# Substitutions in a minibinder against HisH

The target is the bacterial imidazole glycerol phosphate synthase subunit HisH.

Target sequence: MIGIIDCGGANLKSLTYALERIKLKYRISKVWSDLSNSRALILPGVSAAGNVMSNIRKLALEDRIRDFNKPVLGICVGMQVLYEHSDEENKTCLGLIPGVVKKFSNPKLVIPHMGWNMVNFLTSEFEDCSGHFYFANSYHAPIDTYSLGYSEYGERFSAFVKQNNFYGVQFHPEKSSKLGEKFLKKFFEMA

Starting binder: QLSEEEKEKMRFIAFEIMSDEIDELRQERWKLNGGDDDDDDDDEDKEVMELHEAFKERIQKLVR

In silico complex, binder last:
């Protein structure tokens, strides 16, 4: 069973629909006792990084997430809060991945980065998932040693990351049609 | 007259609303097929991508 952390007000319909279509069981909760026995967790992207962090702290989940020893997948803003810091409202985040999430700065770019864009996966496990995924982000993470996939929007940025058992995707696999479902299925098969 | 920050928020909200509607339609199609996923995966991905790109183009035109 996959636990979905309910950070308050989110795009959970798309996520639950995608999990249902690939026949994965899930539970949505704000309460750690409902999530603690999960084989993996999803930290969904809901709103600004500051709101996600505030809700995690109010729900007393911050250290629970840090101490969880099975896979955690952060999606969009959920990936960004895995980092040390986000420039979005100047927020300190979970600090599980080194680095700072920054806004796209090229003035020629339409913000947000929205629509379908190429993701190049860098590991053999996910190489056959390379293709176009749905993005809707104004902030991005740098490429570094924890990057397992990248995209380009004026500059290269991390699209898929891993540090220990913490994984993140900048794209929304739940909104990326069949390729997104293929990614989710493959990800949770290794969990 | 809208600031750049206000334009960014409008584009995000409009695109997310339309993306959510596409997801609802995909789920309804999936249910009507009895939960059967035997349609060509490439055709569905192309269809969804084309719908998103059409909405993106319209949003960018309206929020210039």
């Amino acid at each position: 069973m996959i636990g979905i952390i309910d950070c308050g007000g989110a795009n959970l319909k798309s996520l639950t629909y995608a999990l249902e279509r690939i026949k994965l069981k899930y539970r949505i909760s704000k309460v750690w006792s409902d999530l603690s026995n999960s084989r993996a967790l999803i930290l969904p992207g809901v709103s600004a990084a500051g709101n996600v962090m505030s809700n995690i702290r109010k729900l007393a989940l911050e250290d629970r997430i840090r101490d969880f020893n099975k896979p955690v997948l952060g999606i969009c803003v959920g990936m960004q809060v895995l980092y040390e810091h986000s420039d979005e409202e100047n927020k300190t985040c979970l600090g599980l991945i080194p680095g700072v999430v920054k806004k796209f700065s090229n003035p020629k770019l339409v913000i947000p980065h929205m629509g379908w864009n190429m993701v190049n996966f860098l590991t053999s496990e996910f190489e056959d998932c390379s293709g176009h995924f749905y993005f809707a982000n104004s902030y991005h993470a740098p490429i570094d040693t924890y990057s397992l996939g990248y995209s380009e929007y004026g500059e290269r940025f991390s699209a898929f990351v891993k540090q220990n058992n913490f994984y993140g995707v900048q794209f929304h696999p739940e909104k990326s049609s069949k390729l997104g479902e293929k990614f989710l299925k493959k990800f949770f098969e290794m969990a | 007259q809208l600031s750049e920050e206000e334009k960014e928020k409008m584009r995000f909200i409009a695109f997310e609303i339309m993306s959510d509607e596409i997801d609802e339609l995909r789920q309804e199609r999936w249910k009507l097929n009895g939960g059967d996923d035997d349609d060509d995966d490439d055709d569905e991905d192309k269809e969804v991508m084309e719908l998103h790109e059409a909405f993106k183009e319209r949003i960018q035109k309206l929020v210039r």

All structures and binding effects described here are computed, not measured.

## Aspartate 23 to serine

The takeaway for aspartate 23 to serine is that predicted binding holds steady. In the binder's first helix, Asp23 hydrogen bonds to the target's Ser14. Serine keeps that bond and also rests against Ser14, so a small hydroxyl seems to serve as well as a carboxylate. The starting design remains the current lead.

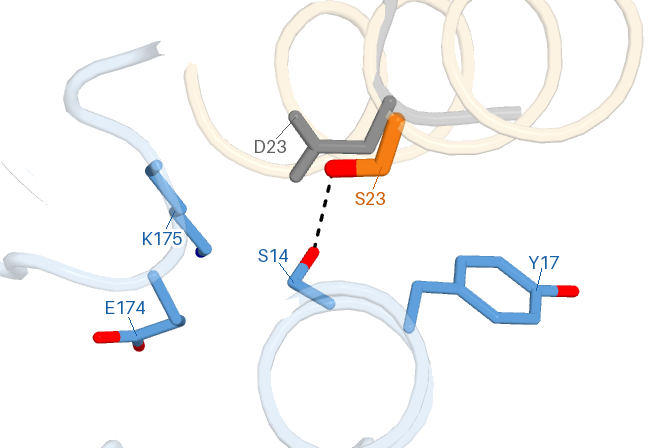
Aspartate 23 to serine near the target's Ser14, Tyr17, Glu174 and Lys175, with the old side chain gray, the new one orange and target residues blue. The close-ups each come from a single predicted structure, whose polar contacts are dashed; a bond that most other predictions lack is treated as absent in the text.

## Glutamate 8 to tyrosine

For glutamate 8 to tyrosine, the computed result is a large loss of binding relative to the current lead. Glu8, early in the first helix, forms a salt bridge with the target's Lys103 and lies against Ile111. Tyrosine touches Ile111 and Pro112 but has no charge to offer the lysine, and the binder's Ser19 also loses its hold on the target's Tyr134. The added packing appears to be a poor exchange for the ion pair, and Glu8 stays.

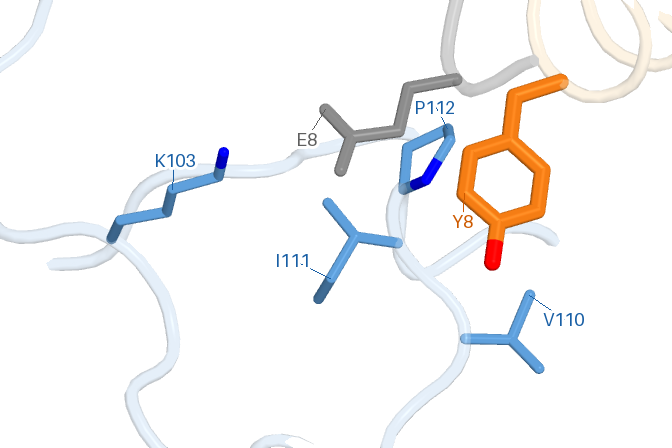
Glutamate 8 to tyrosine, with the target's Lys103, Val110, Ile111 and Pro112.

## Glutamate 44 to histidine

The short version for glutamate 44 to histidine is that no change in binding is expected. Glu44, in the second helix, leans on the target's Lys178 without forming a salt bridge, while histidine makes no lasting contact. That packing probably contributes little, and the substitution is not kept.

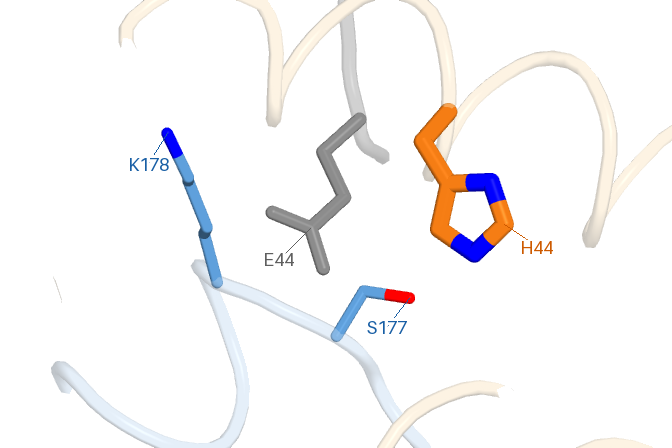
Glutamate 44 to histidine, with the target's Ser177 and Lys178.

## Glutamine 60 to leucine

For glutamine 60 to leucine, predicted binding is higher. Near the end of the second helix, Gln60 only grazes the target's Val110 and Met114, whereas leucine settles against both. These are nonpolar loop residues, and covering them with hydrocarbon in place of a polar amide plausibly explains the gain. This mutant becomes the current lead.

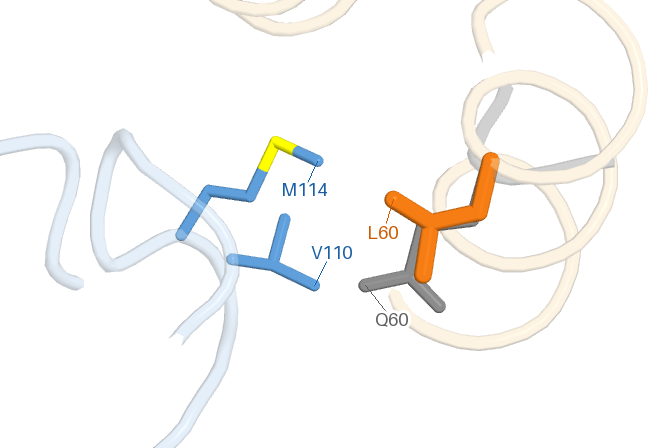
Glutamine 60 to leucine, with the target's Val110 and Met114.

## Tryptophan 30 to glutamate

The tryptophan 30 to glutamate mutant is predicted to bind the target less well. Trp30, late in the first helix, lies across the target's Glu20 and Arg21. Glutamate gives up that packing for a salt bridge with the target's Lys178, and the binder's Gln27 loses its hydrogen bond to Glu20. A broad ring over these long side chains seems worth more than the new ion pair, so Trp30 is retained.

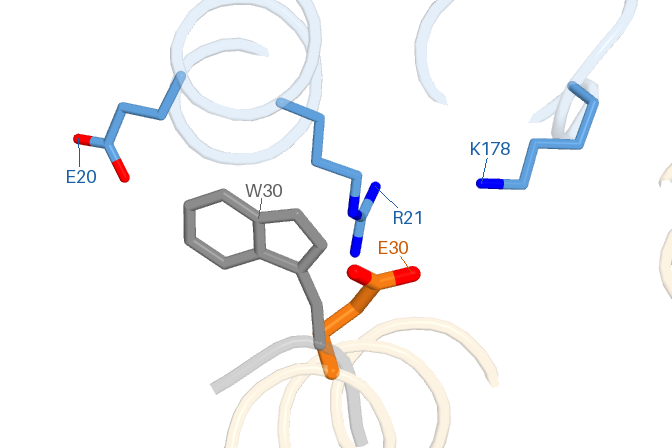
Tryptophan 30 to glutamate, with the target's Glu20, Arg21 and Lys178.

## Histidine 52 to leucine

In modelled binding, the histidine 52 to leucine mutant underperforms the current lead. From the second helix, His52 packs against the target's Trp116 and Tyr134 and hydrogen bonds to Trp116. Leucine cannot make that bond and only brushes the tryptophan. This aromatic patch apparently prefers a flat, polar ring to a branched hydrocarbon, and His52 stays.

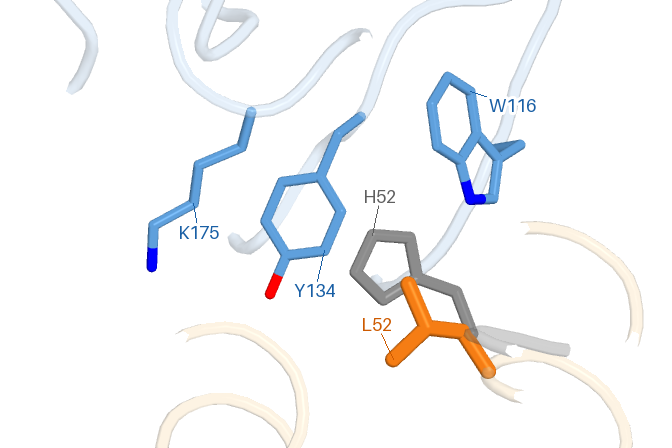
Histidine 52 to leucine, with the target's Trp116, Tyr134 and Lys175.

## Glycine 35 to glutamate

With glycine 35 to glutamate, the takeaway is that computed binding stays level. Gly35, in the loop between the binder's helices, hardly meets the target's Lys23. Glutamate forms a salt bridge with it, but the binder's Asp37 loses its own bridge to the target's Lys178. The effects may simply cancel, and the current lead is unchanged.

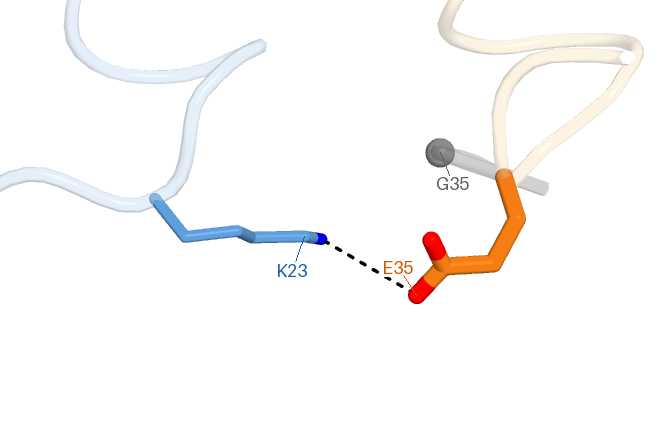
Glycine 35 to glutamate beside the target's Lys23, with the old binder superimposed on the new pose.

## Lysine 56 to histidine

Changing lysine 56 to histidine gives a large predicted loss against the current lead. Lys56, in the second helix, lies along the target's Met114 and hydrogen bonds to its backbone. The shorter histidine only skims Met114 and Gly115, and the binder's Phe15 comes away from the target's Gly115 and Tyr134. Lysine's reach and terminal amine seem to secure this region, so it is retained.

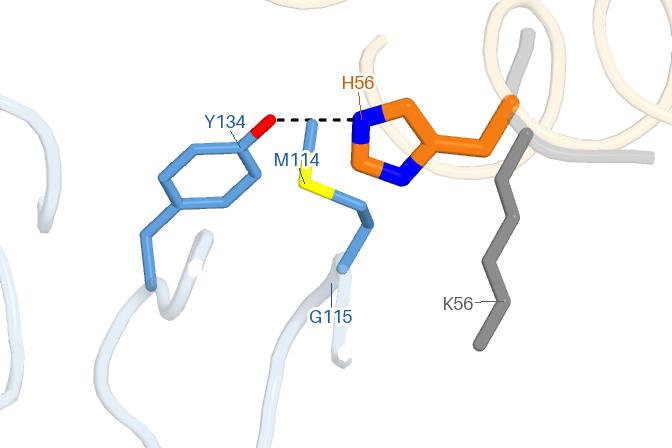
Lysine 56 to histidine, with the target's Met114, Gly115 and Tyr134.

## Aspartate 45 to glutamine

In short, aspartate 45 to glutamine is expected to improve binding. Asp45, in the second helix, hydrogen bonds to the target's Ser177 and to the backbone of Lys178 and Leu179. Glutamine keeps only the Leu179 bond but packs against Trp116 and Ser177. Meanwhile the binder's Glu44 picks up a hydrogen bond to Ser177, and its Val48 loses contact with Trp116 and Ser177.

The longer, neutral side chain may fit better beside the tryptophan, and it should be cheaper to strip of water than a carboxylate. Gln45 joins Leu60 in the current lead.

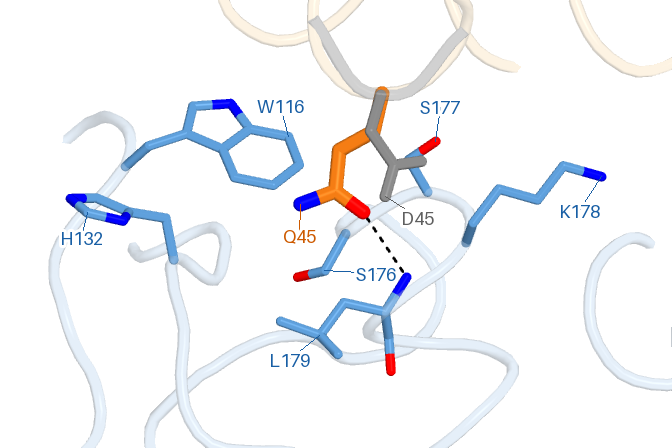
Aspartate 45 to glutamine, with the target's Trp116, His132, Ser176, Ser177, Lys178 and Leu179.

## Glutamate 8 to aspartate

For glutamate 8 to aspartate, computed binding is far lower. Aspartate keeps the charge but is a methylene shorter, and the salt bridge to the target's Lys103 disappears. Like tyrosine, it sits against Ile111 and Pro112, and the binder's Ser19 again parts from the target's Tyr134. Together these mutants suggest that the position needs both negative charge and enough length to deliver it. Glu8 stays.

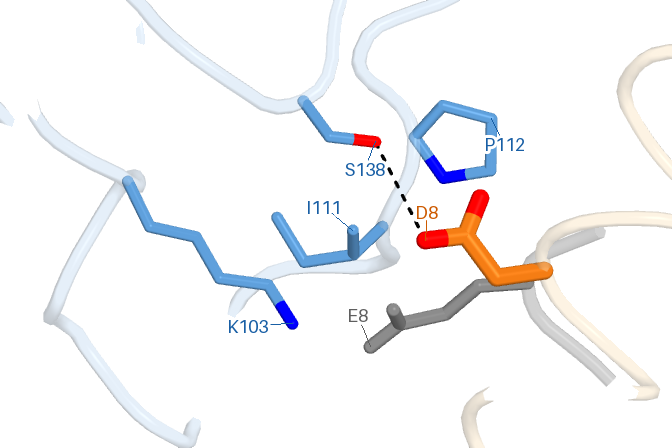
Glutamate 8 to aspartate, with the target's Lys103, Ile111, Pro112 and Ser138.

## Phenylalanine 15 to tyrosine

The phenylalanine 15 to tyrosine mutant is predicted to bind about as well as the current lead. Phe15, in the first helix, packs against the target's Met114, Gly115 and Tyr134. Tyrosine preserves all of this and adds a hydrogen bond to the Gly115 backbone, which may only repay the cost of taking the hydroxyl out of water. Phe15 is kept.

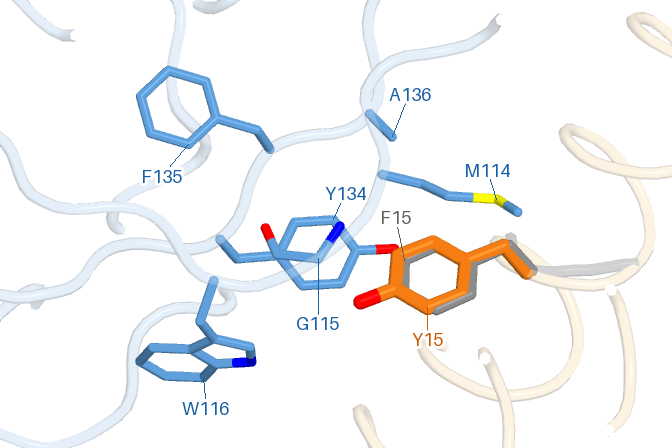
Phenylalanine 15 to tyrosine, with the target's Met114, Gly115, Trp116, Tyr134, Phe135 and Ala136.

## Lysine 56 to proline

The modelled binding of the lysine 56 to proline mutant falls far short of the current lead. Both the packing on the target's Met114 and the bond to its backbone vanish, and proline makes no stable contact in their place. It may also distort the helix, but histidine was very costly too, so losing lysine's hold on Met114 is the likelier shared cause. Lys56 remains.

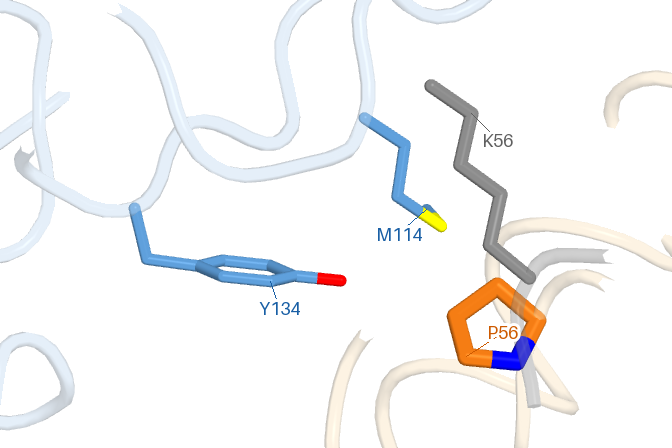
Lysine 56 to proline, with the target's Met114 and Tyr134.

## Glutamine 27 to phenylalanine

The message from glutamine 27 to phenylalanine is that predicted binding barely moves. Gln27, in the first helix, rests on the target's Tyr17 and hydrogen bonds to Glu20 and Arg21. Phenylalanine gives up those bonds and packs against Tyr17 and Glu20. Ring packing seems to make up for the polar contacts, and the current lead keeps Gln27.

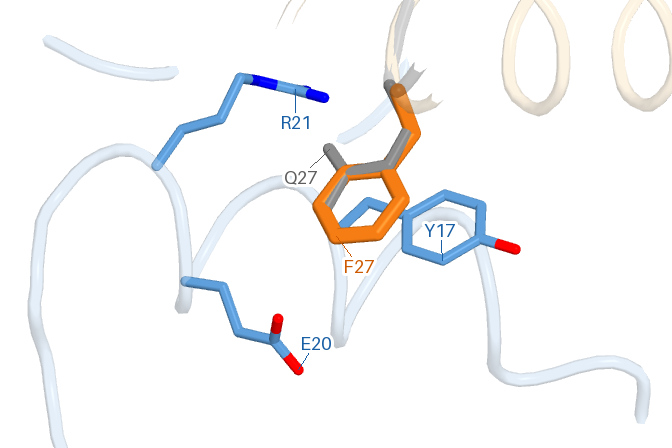
Glutamine 27 to phenylalanine, with the target's Tyr17, Glu20 and Arg21.

## Methionine 49 to phenylalanine

For methionine 49 to phenylalanine, the calculation gives parity with the current lead. Met49, in the second helix, touches the target's Trp116 and His132, while phenylalanine meets only Trp116. Either hydrophobic side chain may be adequate as long as it covers the tryptophan. The substitution is not carried forward.

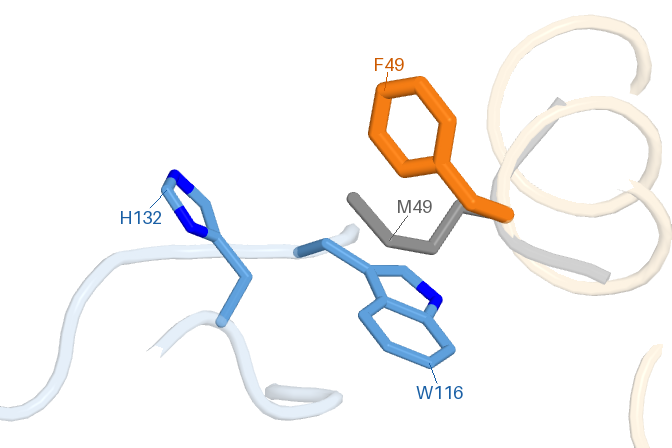
Methionine 49 to phenylalanine, with the target's Trp116 and His132.

## Glutamate 24 to lysine

Briefly, glutamate 24 to lysine is expected to leave binding about the same. Glu24, in the first helix, forms a salt bridge with the target's Lys13 and both hydrogen bonds to and packs against Tyr17. Lysine reverses the charge and keeps only a glancing contact with Tyr17. The contacts do not explain why this costs so little. The current lead is unchanged.

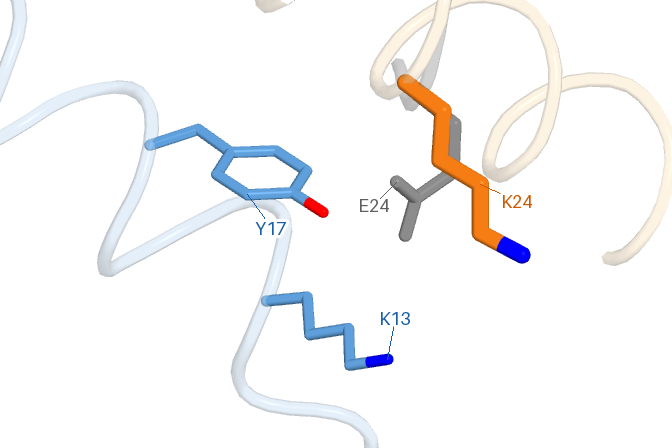
Glutamate 24 to lysine, with the target's Lys13 and Tyr17.

## The resulting design

The best design carries glutamine 60 to leucine and aspartate 45 to glutamine. It is predicted to bind better than the starting binder, and its interface is modelled with confidence. In this model, Leu60 retains its contact with the target's Met114, though not with Val110.

Final binder: QLSEEEKEKMRFIAFEIMSDEIDELRQERWKLNGGDDDDDDDDEQKEVMELHEAFKERILKLVR

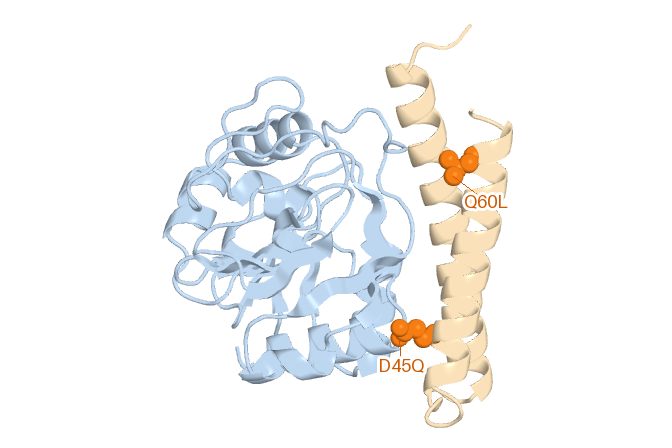
The final complex, with the target pale blue, the binder pale orange and the side chains that differ from the start shown as orange spheres.

## What HisH wants from a binder

The predictions favor a firm hold on the target's surface from Lys103 to Trp116. The binder's position 8 needs an acid long enough to reach Lys103, and position 56 a long donor such as lysine for the Met114 backbone. Leucine at 60 adds nonpolar cover for Met114, while either phenylalanine or tyrosine serves at 15.

Around the target's Trp116, the models prefer histidine at binder position 52, glutamine over aspartate at 45, and methionine or phenylalanine at 49. Farther along the interface, they favor tryptophan at 30 over the target's Glu20 and Arg21. Binder positions 23, 24, 27, 35 and 44 tolerate the substitutions tried.

The predictions argue against shortening or neutralizing Glu8, putting histidine or proline at 56, and trading away the rings at 30 and 52. An extra salt bridge or hydrogen bond does not by itself promise better computed binding. Both predicted gains come with new packing against the target's nonpolar side chains.